The starting design is a 67-residue minibinder that lays its second and third helices against a largely helical face of gluconokinase from Ilyonectria. All structures and changes in binding described here are computed predictions, not measurements.

Target sequence: MAMGKQTHVVVICGPAGSGKSTIAKSLASDLAYVYIEGDNYHTQDAVQRMSDGLPLTEAYRWDWLIRLRDTARSALDNNAVGVVLSCSALKRKHRDVIRILALRSPGVFMSFVYLKVSSDALLLRVRTRKGHYMKEDMVDSQLASLEEPDIAEEDVMTVDASDTIVSVCGTVKSEVLGRICLLA

Starting binder sequence: QSEKEETLKALLDAAKNSGMPPSMISIIEEIFANFRRFSSESEDDEDAEEQAEKLFAIMIRFFEDDQ

Folding the sequences together gives this model.
């Protein structure tokens, strides 16, 4: 049984339409962790590019990931109990950039929750959501970029996100609490 | 660790000479600096050794080709 206090950073990742923000907010509330919305940390130029339906270039993405990681570090430096972060983090290299936070900060543990939803289910969700513009093009672009985590990424919990949002939130909470206990 | 450090230094130098975006070079520099820090600590700390090994693996993956 673990005796010391440890700090956890949990990243909820996956493509647009997977439910990242809703699930991350729910988890952060349940754990009393600081919630960081990854999309709030894009540069102004990157936001304009995405609003035009274009994918981010690698340069914009690296800037974004650094900002996001540094924001998470700032929260921990300000005595946050833990952090839940929503971030698509579609490629392994993107997840690796975020992992550096834990690797350089003693007592900080990193976990990823990858929300797995079939491409058909993502497209259906995008088509049926009110107010969305060019969301199908965004889904296709993100799926083309996706390097789905596998067993080699030992800090990733893959969660089937095809069920209702309430059910998925419950599953994510259970998986994350189990991993926190195992790491403690 | 000495051989791993030399490998990472060579990769960092290659990245700086290749015209990589400054943000990517910044990430690679951070990986290298932290690898050196944890390597210096690893003689007395098994957690530091594990962190150094993870940083080495991350750096190597940054230079692996995707399809």
């Amino acid at each position: 049984m673990a005796m010391g206090k440890q700090t956890h950073v949990v990243v909820i990742c996956g493509p647009a339409g997977s439910g990242k923000s809703t699930i991350a907010k729910s988890l952060a509330s349940d754990l009393a962790y600081v919630y960081i919305e990854g999309d709030n940390y894009h540069t102004q130029d990157a936001v304009q590019r995405m609003s035009d339906g274009l994918p981010l270039t690698e340069a914009y993405r690296w800037d974004w990931l650094i900002r996001l990681r540094d924001t998470a570090r700032s929260a921990l430096d300000n005595n946050a109990v833990g952090v839940v972060l929503s971030c698509s983090a579609l490629k392994r290299k993107h997840r690796d950039v975020i992992r550096i936070l834990a690797l350089r900060s003693p007592g900080v543990f990193m976990s990823f929750v990858y929300l797995k939803v079939s491409s058909d289910a993502l497209l259906l969700r995008v088509r049926t959501r009110k107010g969305h513009y060019m969301k199908e093009d965004m889904v296709d672009s993100q799926l083309a970029s996706l390097e789905e985590p596998d067993i080699a990424e030992e800090d990733v919990m893959t969660v089937d996100a095809s069920d209702t949002i309430v059910s998925v939130c419950g599953t994510v909470k259970s998986e994350v609490l189990g991993r926190i206990c195992l790491l403690a | 660790q000495s051989e791993k450090e030399e490998t990472l230094k060579a990769l960092l130098d290659a990245a700086k000479n290749s015209g990589m975006p400054p943000s990517m070079i910044s990430i690679i520099e951070e990986i290298f600096a932290n690898f050196r820090r944890f390597s210096s600590e690893s003689e007395d700390d098994e957690d530091a050794e594990e962190q150094a090994e993870k940083l080495f693996a991350i750096m190597i993956r940054f230079f692996e080709d995707d399809q």

On helix 2, the binder's M24, I27 and I31 cover the target's W62, I66 and I100, while its E30 forms salt bridges with target R69 and R104. On helix 3, binder Q51, K54 and L55 gather around target L103, and F62 meets target V97. Binder I58 rests against target D96, which also pairs with binder R61.

## Step 1: position 58

With I58->R, the design is a much poorer predicted binder. The isoleucine on helix 3 lay against target D96. Rather than pairing with that acid, the arginine ends up against target R99, and the like charges probably repel.

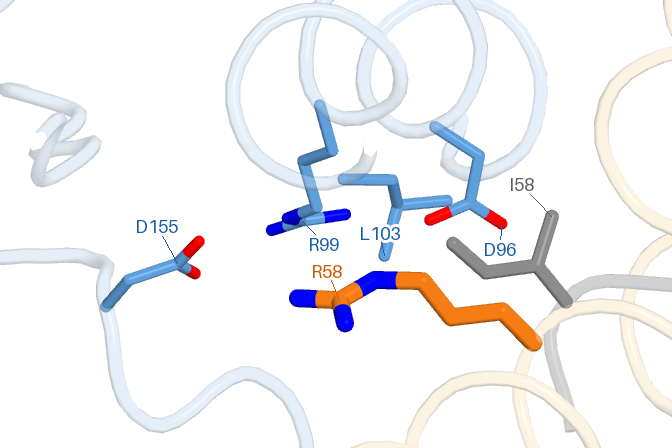
I58->R near target D96, R99 and L103, with the old side chain gray, the new one orange and target residues blue. Throughout, dashed lines are the polar contacts of just the one model drawn; the description keeps to bonds found in a majority of the models.

## Step 2: position 55

L55->S is predicted to bind far more weakly. The leucine on helix 3 made a hydrophobic contact with target L103, and the variant has no dependable placement on the target. Serine is probably too small and polar to cover that leucine.

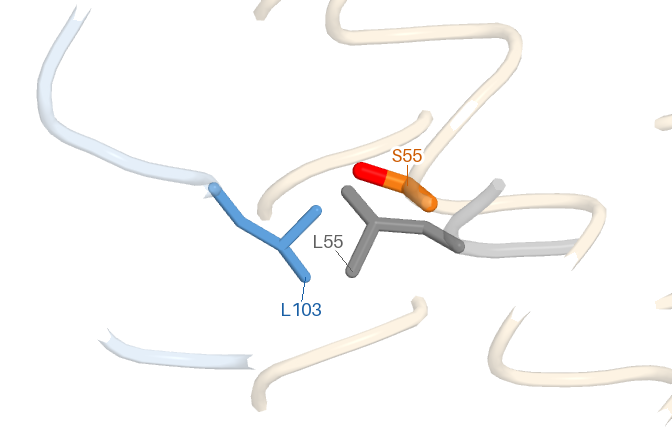
L55->S beside target L103.

## Step 3: position 47

D47->R gives a better predicted binder and becomes the current lead. The aspartate on helix 3 had no consistent target contact, and the arginine only grazes target M3. The contacts do not explain the gain.

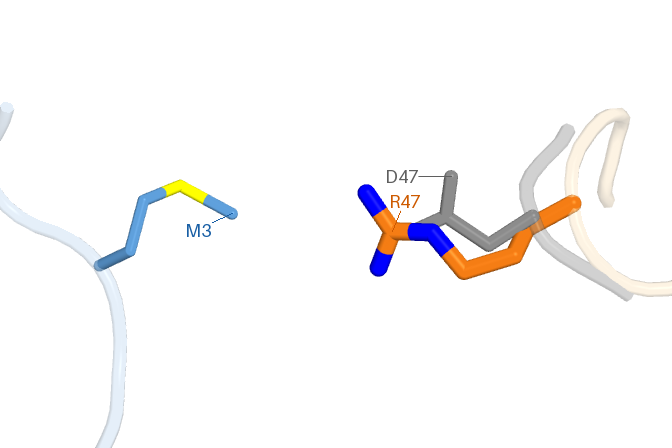
D47->R near target M3.

## Step 4: position 58

I58->R, now on the lead carrying R47, is predicted to bind much more weakly. This time the complex has no reliable arrangement at all. Two backgrounds thus suggest that a long, charged side chain cannot replace the isoleucine beside target D96.

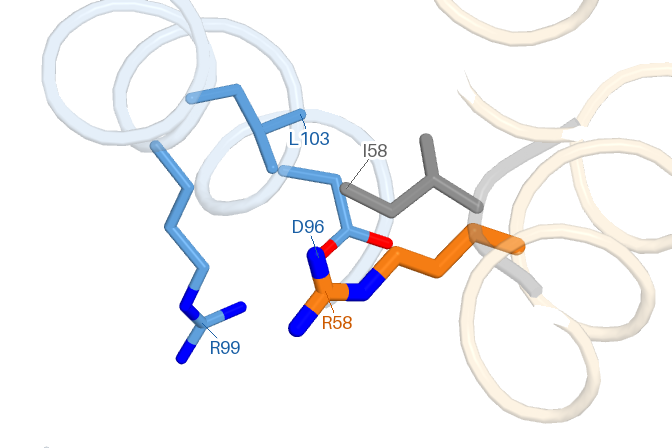
I58->R with target D96, R99 and L103.

## Step 5: position 61

R61->E makes a far poorer predicted binder. The arginine on helix 3 formed a salt bridge with target D96 while lying against the like-charged target R92. The variant finds no settled position, plausibly because glutamate turns the attraction to D96 into repulsion.

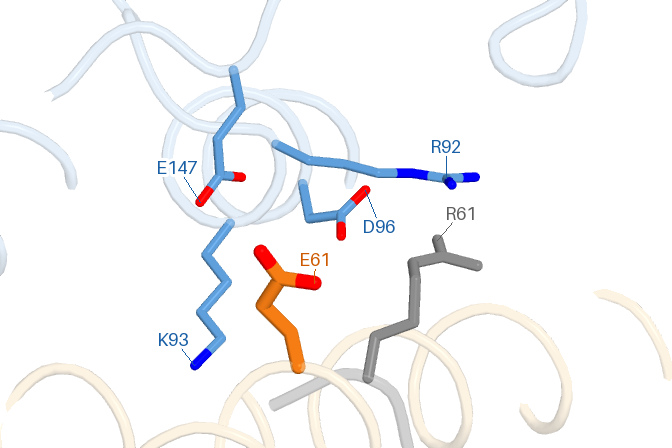
R61->E, laid onto the earlier design's pose, with target R92, K93 and D96.

## Step 6: positions 23 and 38

S23->G + F38->H leaves predicted binding about the same, so the current lead stays. On helix 2, glycine gives up the serine's hydrogen bond to target D63. Histidine trades the phenylalanine's contact with target R104 for a hydrogen bond to the backbone of target L103, while binder Q51 loses its own bond there. These changes may cancel, or each may matter little.

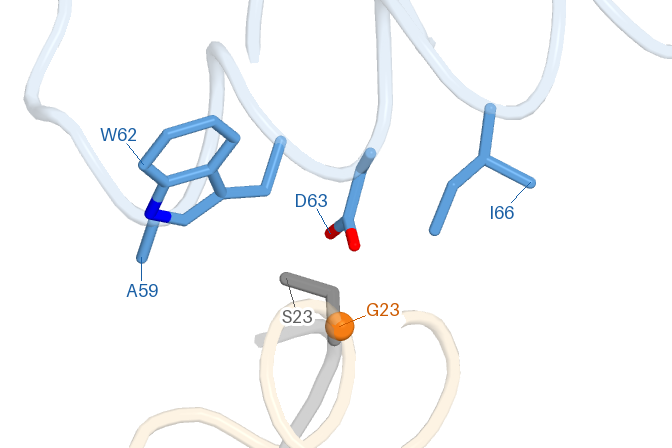
S23->G near target W62, D63 and I66.

## Step 7: positions 30, 58 and 62

The combination E30->F + I58->L + F62->L is predicted to bind much more weakly, and its placement is uncertain. Phenylalanine cannot make the glutamate's salt bridges to target R69 and R104, a likely cost. The two leucines also reshape side chains that met target D96 and V97, so no single mutation can be blamed.

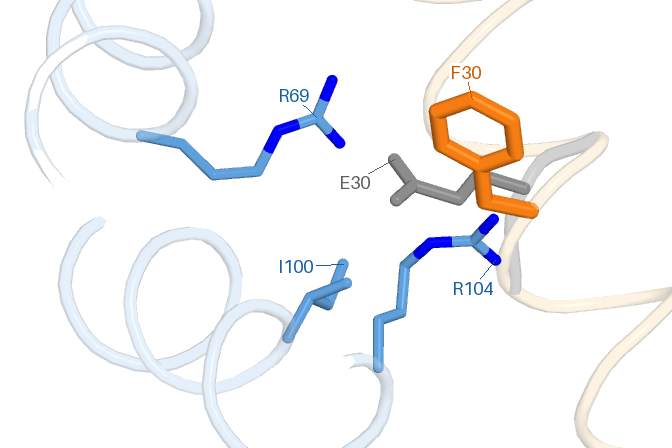
E30->F with target R69, I100 and R104.

## Step 8: positions 24, 27 and 62

M24->R + I27->V + F62->V is predicted to bind more tightly, and all three mutations enter the current lead. R24 keeps the methionine's contact with target W62, despite lying near the positive target K93. V27 still meets target W62 and I66 but not V97, and binder V62 contacts target W62 where the phenylalanine met V97. Smaller side chains may let the helices settle around the tryptophan, though the individual contributions are unknown.

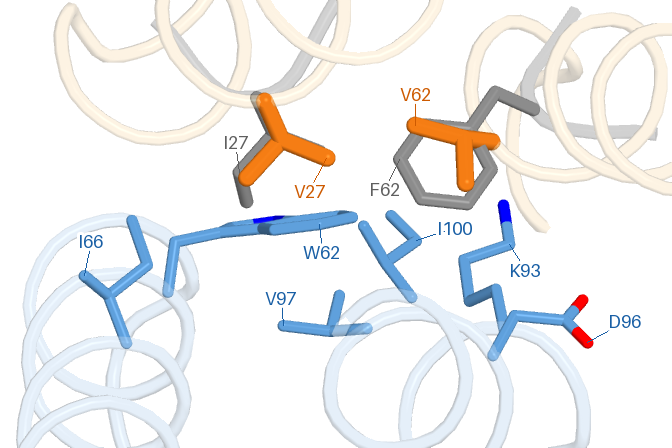
I27->V and F62->V with target W62, I66 and V97.

## Step 9: positions 47, 51 and 64

R47->H + Q51->E + E64->D yields a much poorer predicted binder. H47 loses the arginine's light contact with target residues P106 to F109. Binder Q51 hydrogen-bonded to the backbone of target L103, which E51 only brushes, perhaps because glutamate lacks the amide's donor group. In the binder's tail, D64 loses the backbone hydrogen bond to target K93, and binder R37 also lets go of target R104. The cost may be shared among these losses.

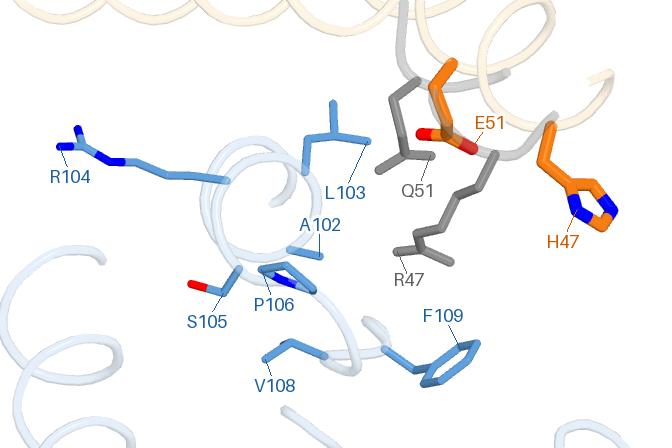
Q51->E and R47->H near target L103, P106 and F109.

## Step 10: positions 51, 61 and 64

With Q51->L + R61->M + E64->D, the design is predicted to bind far more weakly. No trustworthy complex emerges. Leucine cannot make the side-chain hydrogen bond to target L103, methionine cannot form a salt bridge with target D96, and the residue bonded to target K93 is shortened. Any of these could contribute.

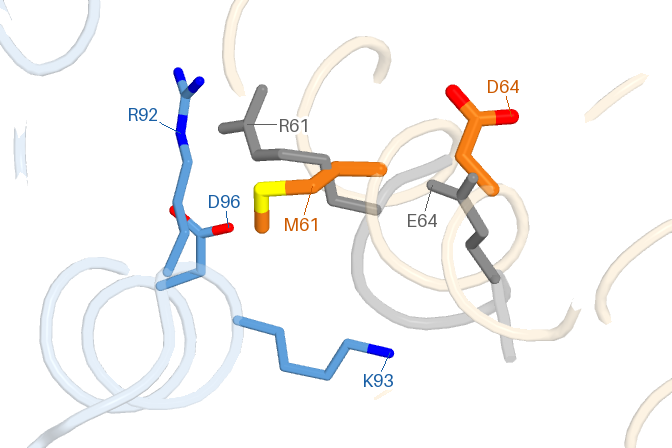
R61->M and E64->D, laid onto the earlier design's pose, with target R92, K93 and D96.

## Step 11: positions 24, 65 and 66

R24->K + D65->N + D66->E is a poorer predicted binder. K24 stays against target W62 and gains a salt bridge with target E58, while N65, like the aspartate, only skims target K93. However, binder D66 touched target K91 and paired with K93, whereas E66 holds no lasting contact, and binder E64 loses its bond to K93. Loosening the tail may outweigh the new bridge.

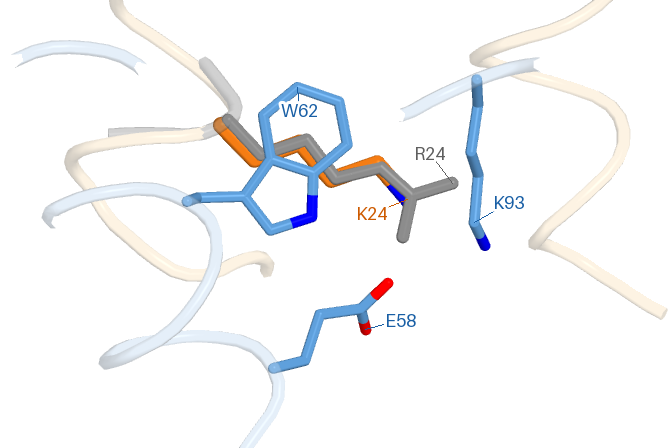
R24->K with target E58, W62 and K93.

## Step 12: positions 30, 38 and 61

E30->K + F38->L + R61->F is predicted to bind much more weakly. The model cannot place it with any assurance. Lysine brings positive charge to the site between target R69 and R104, and F61 cannot form a salt bridge with target D96. These seem the likeliest causes, although the ring that touched target R104 is also gone from position 38.

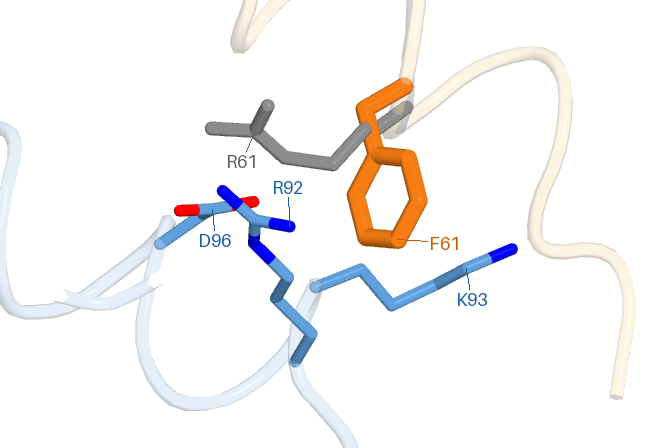
R61->F, laid onto the earlier design's pose, with target R92, K93 and D96.

## Step 13: positions 27 and 58

The pair V27->I + I58->M produces a poorer predicted binder. I27 adds a contact with target V97, and M58 meets target D96 and I100 as the isoleucine did. Farther off, binder F38 leaves target R104, Q51 loses its hydrogen bond to target L103, and binder R37 switches its bond from R104 to L103. The altered side chains may shift how the helices sit.

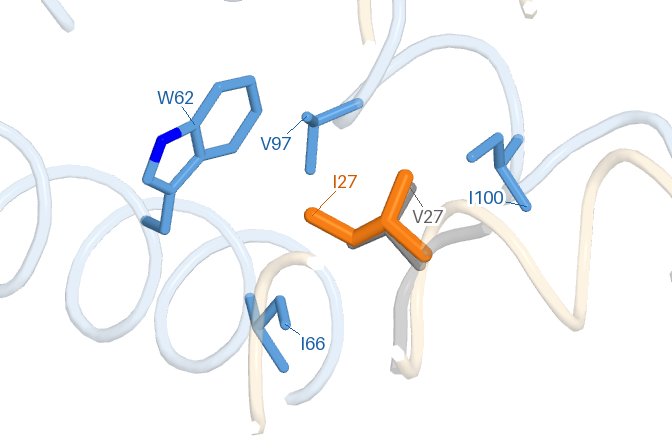
V27->I among target W62, I66, V97 and I100.

## Step 14: positions 31 and 64

I31->L + E64->V is predicted to bind more weakly. L31 still touches target I100, and V64 keeps the backbone hydrogen bond to target K93, so the contacts offer no explanation. A changed shape at 31 or the loss of negative charge near the lysine could be responsible.

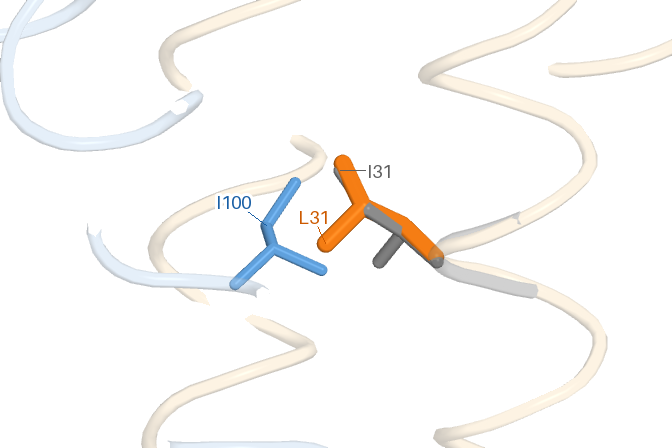
I31->L beside target I100.

## Step 15: positions 30 and 34

E30->K + N34->Q is a far poorer predicted binder, with no stable placement. The asparagine only brushed target R104, whereas the glutamate bridged both target R69 and R104. Charge reversal at 30 is the more plausible cause, though it is not tested alone.

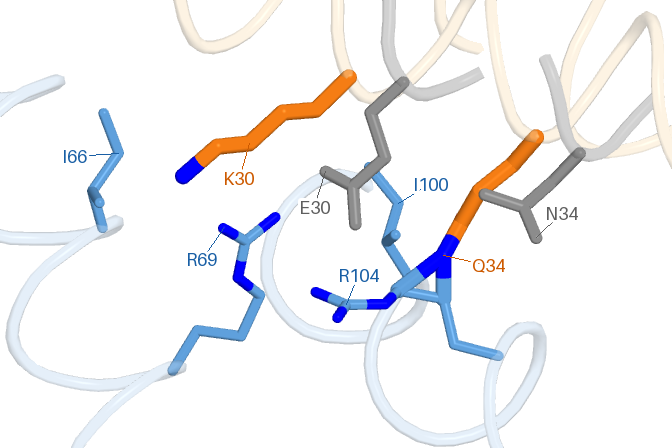
E30->K and N34->Q with target R69, I100 and R104.

## Step 16: positions 23 and 34

With S23->G + N34->L, the design is predicted to bind more tightly and becomes the current lead. G23 gives up the hydrogen bond to target D63. L34 lies against target R104, which asparagine hardly reached, while binder F38 loses that contact. Leucine suits the nonpolar stem of an arginine and may supply the gain, since S23->G was part of a neutral pair in step 6, but neither mutation is isolated.

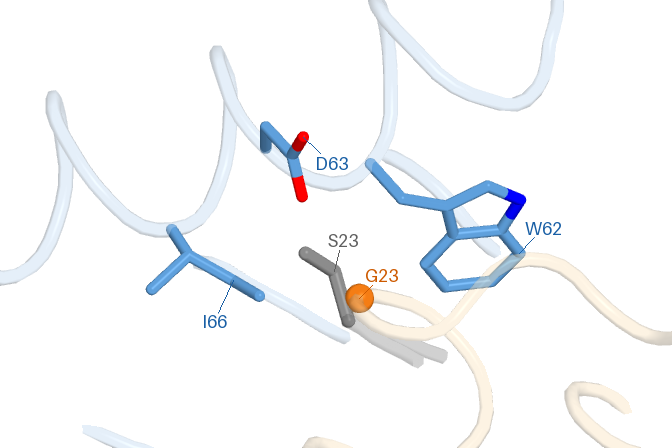
S23->G near target W62, D63 and I66.

## Step 17: positions 30 and 66

E30->Y + D66->E gives a poorer predicted binder. Tyrosine rests against target R69 and I100 and hydrogen-bonds to target R104, but both of the glutamate's salt bridges are gone. Binder E66 keeps the bridge to target K93 and adds one to K91. The lost charge at 30 is a likely cost, although D66->E was also in the weaker variant of step 11.

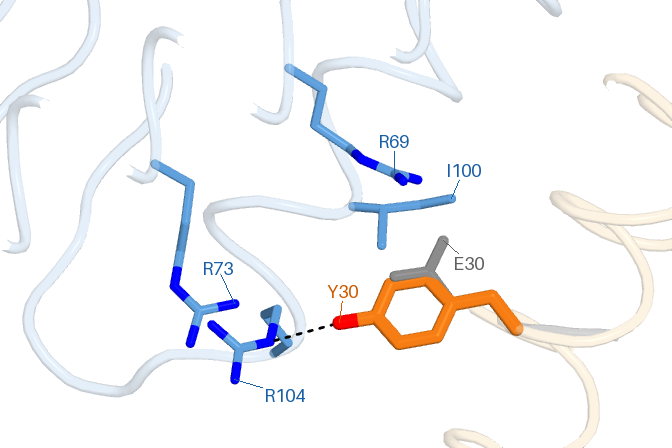
E30->Y with target R69, I100 and R104.

## The resulting design

The best design is the lead from step 16, carrying S23->G + M24->R + I27->V + N34->L + D47->R + F62->V. It is a much better predicted binder than the starting design, and its modelled interface is well defined.

Final binder sequence: QSEKEETLKALLDAAKNSGMPPGRISVIEEIFALFRRFSSESEDDERAEEQAEKLFAIMIRVFEDDQ

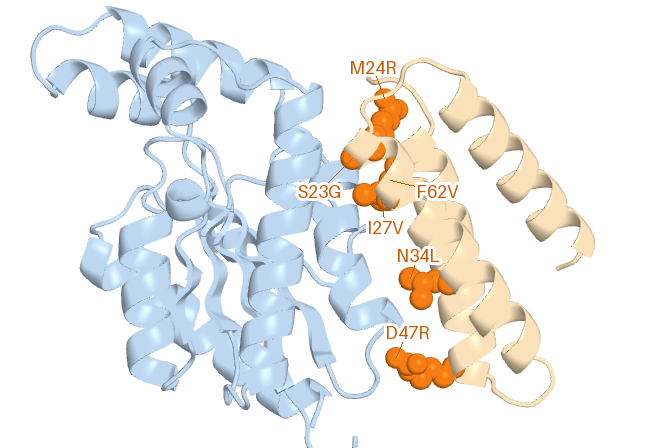
The whole final complex, with the target pale blue, the binder pale orange and side chains that differ from the start as orange spheres.

## What this target wants

The predictions favor two charged anchors on the binder: glutamate at 30 for target R69 and R104, and arginine at 61 for target D96. Every variant replacing either is predicted to bind more weakly, though only position 61 was changed alone.

They also favor a close nonpolar fit, with binder L55 on target L103, I58 against target D96, I31 on target I100, and L34 along target R104. Around target W62, the preferred set is R24 with compact valines at binder positions 27 and 62, supported as a group.

At the edges, the predictions favor binder Q51 bonding to the backbone of target L103, and an acidic tail with E64 and D66 beside target K93. Arginine is preferred to aspartate at 47 for no clear structural reason, and the hydrogen bond from binder position 23 appears dispensable.

The changes to avoid, by these predictions, are reversing or removing either anchor's charge, putting arginine at 58 near target R99, and placing a small polar residue at 55. Even conservative swaps call for caution, since variants that keep or add local contacts can still be poorer predicted binders.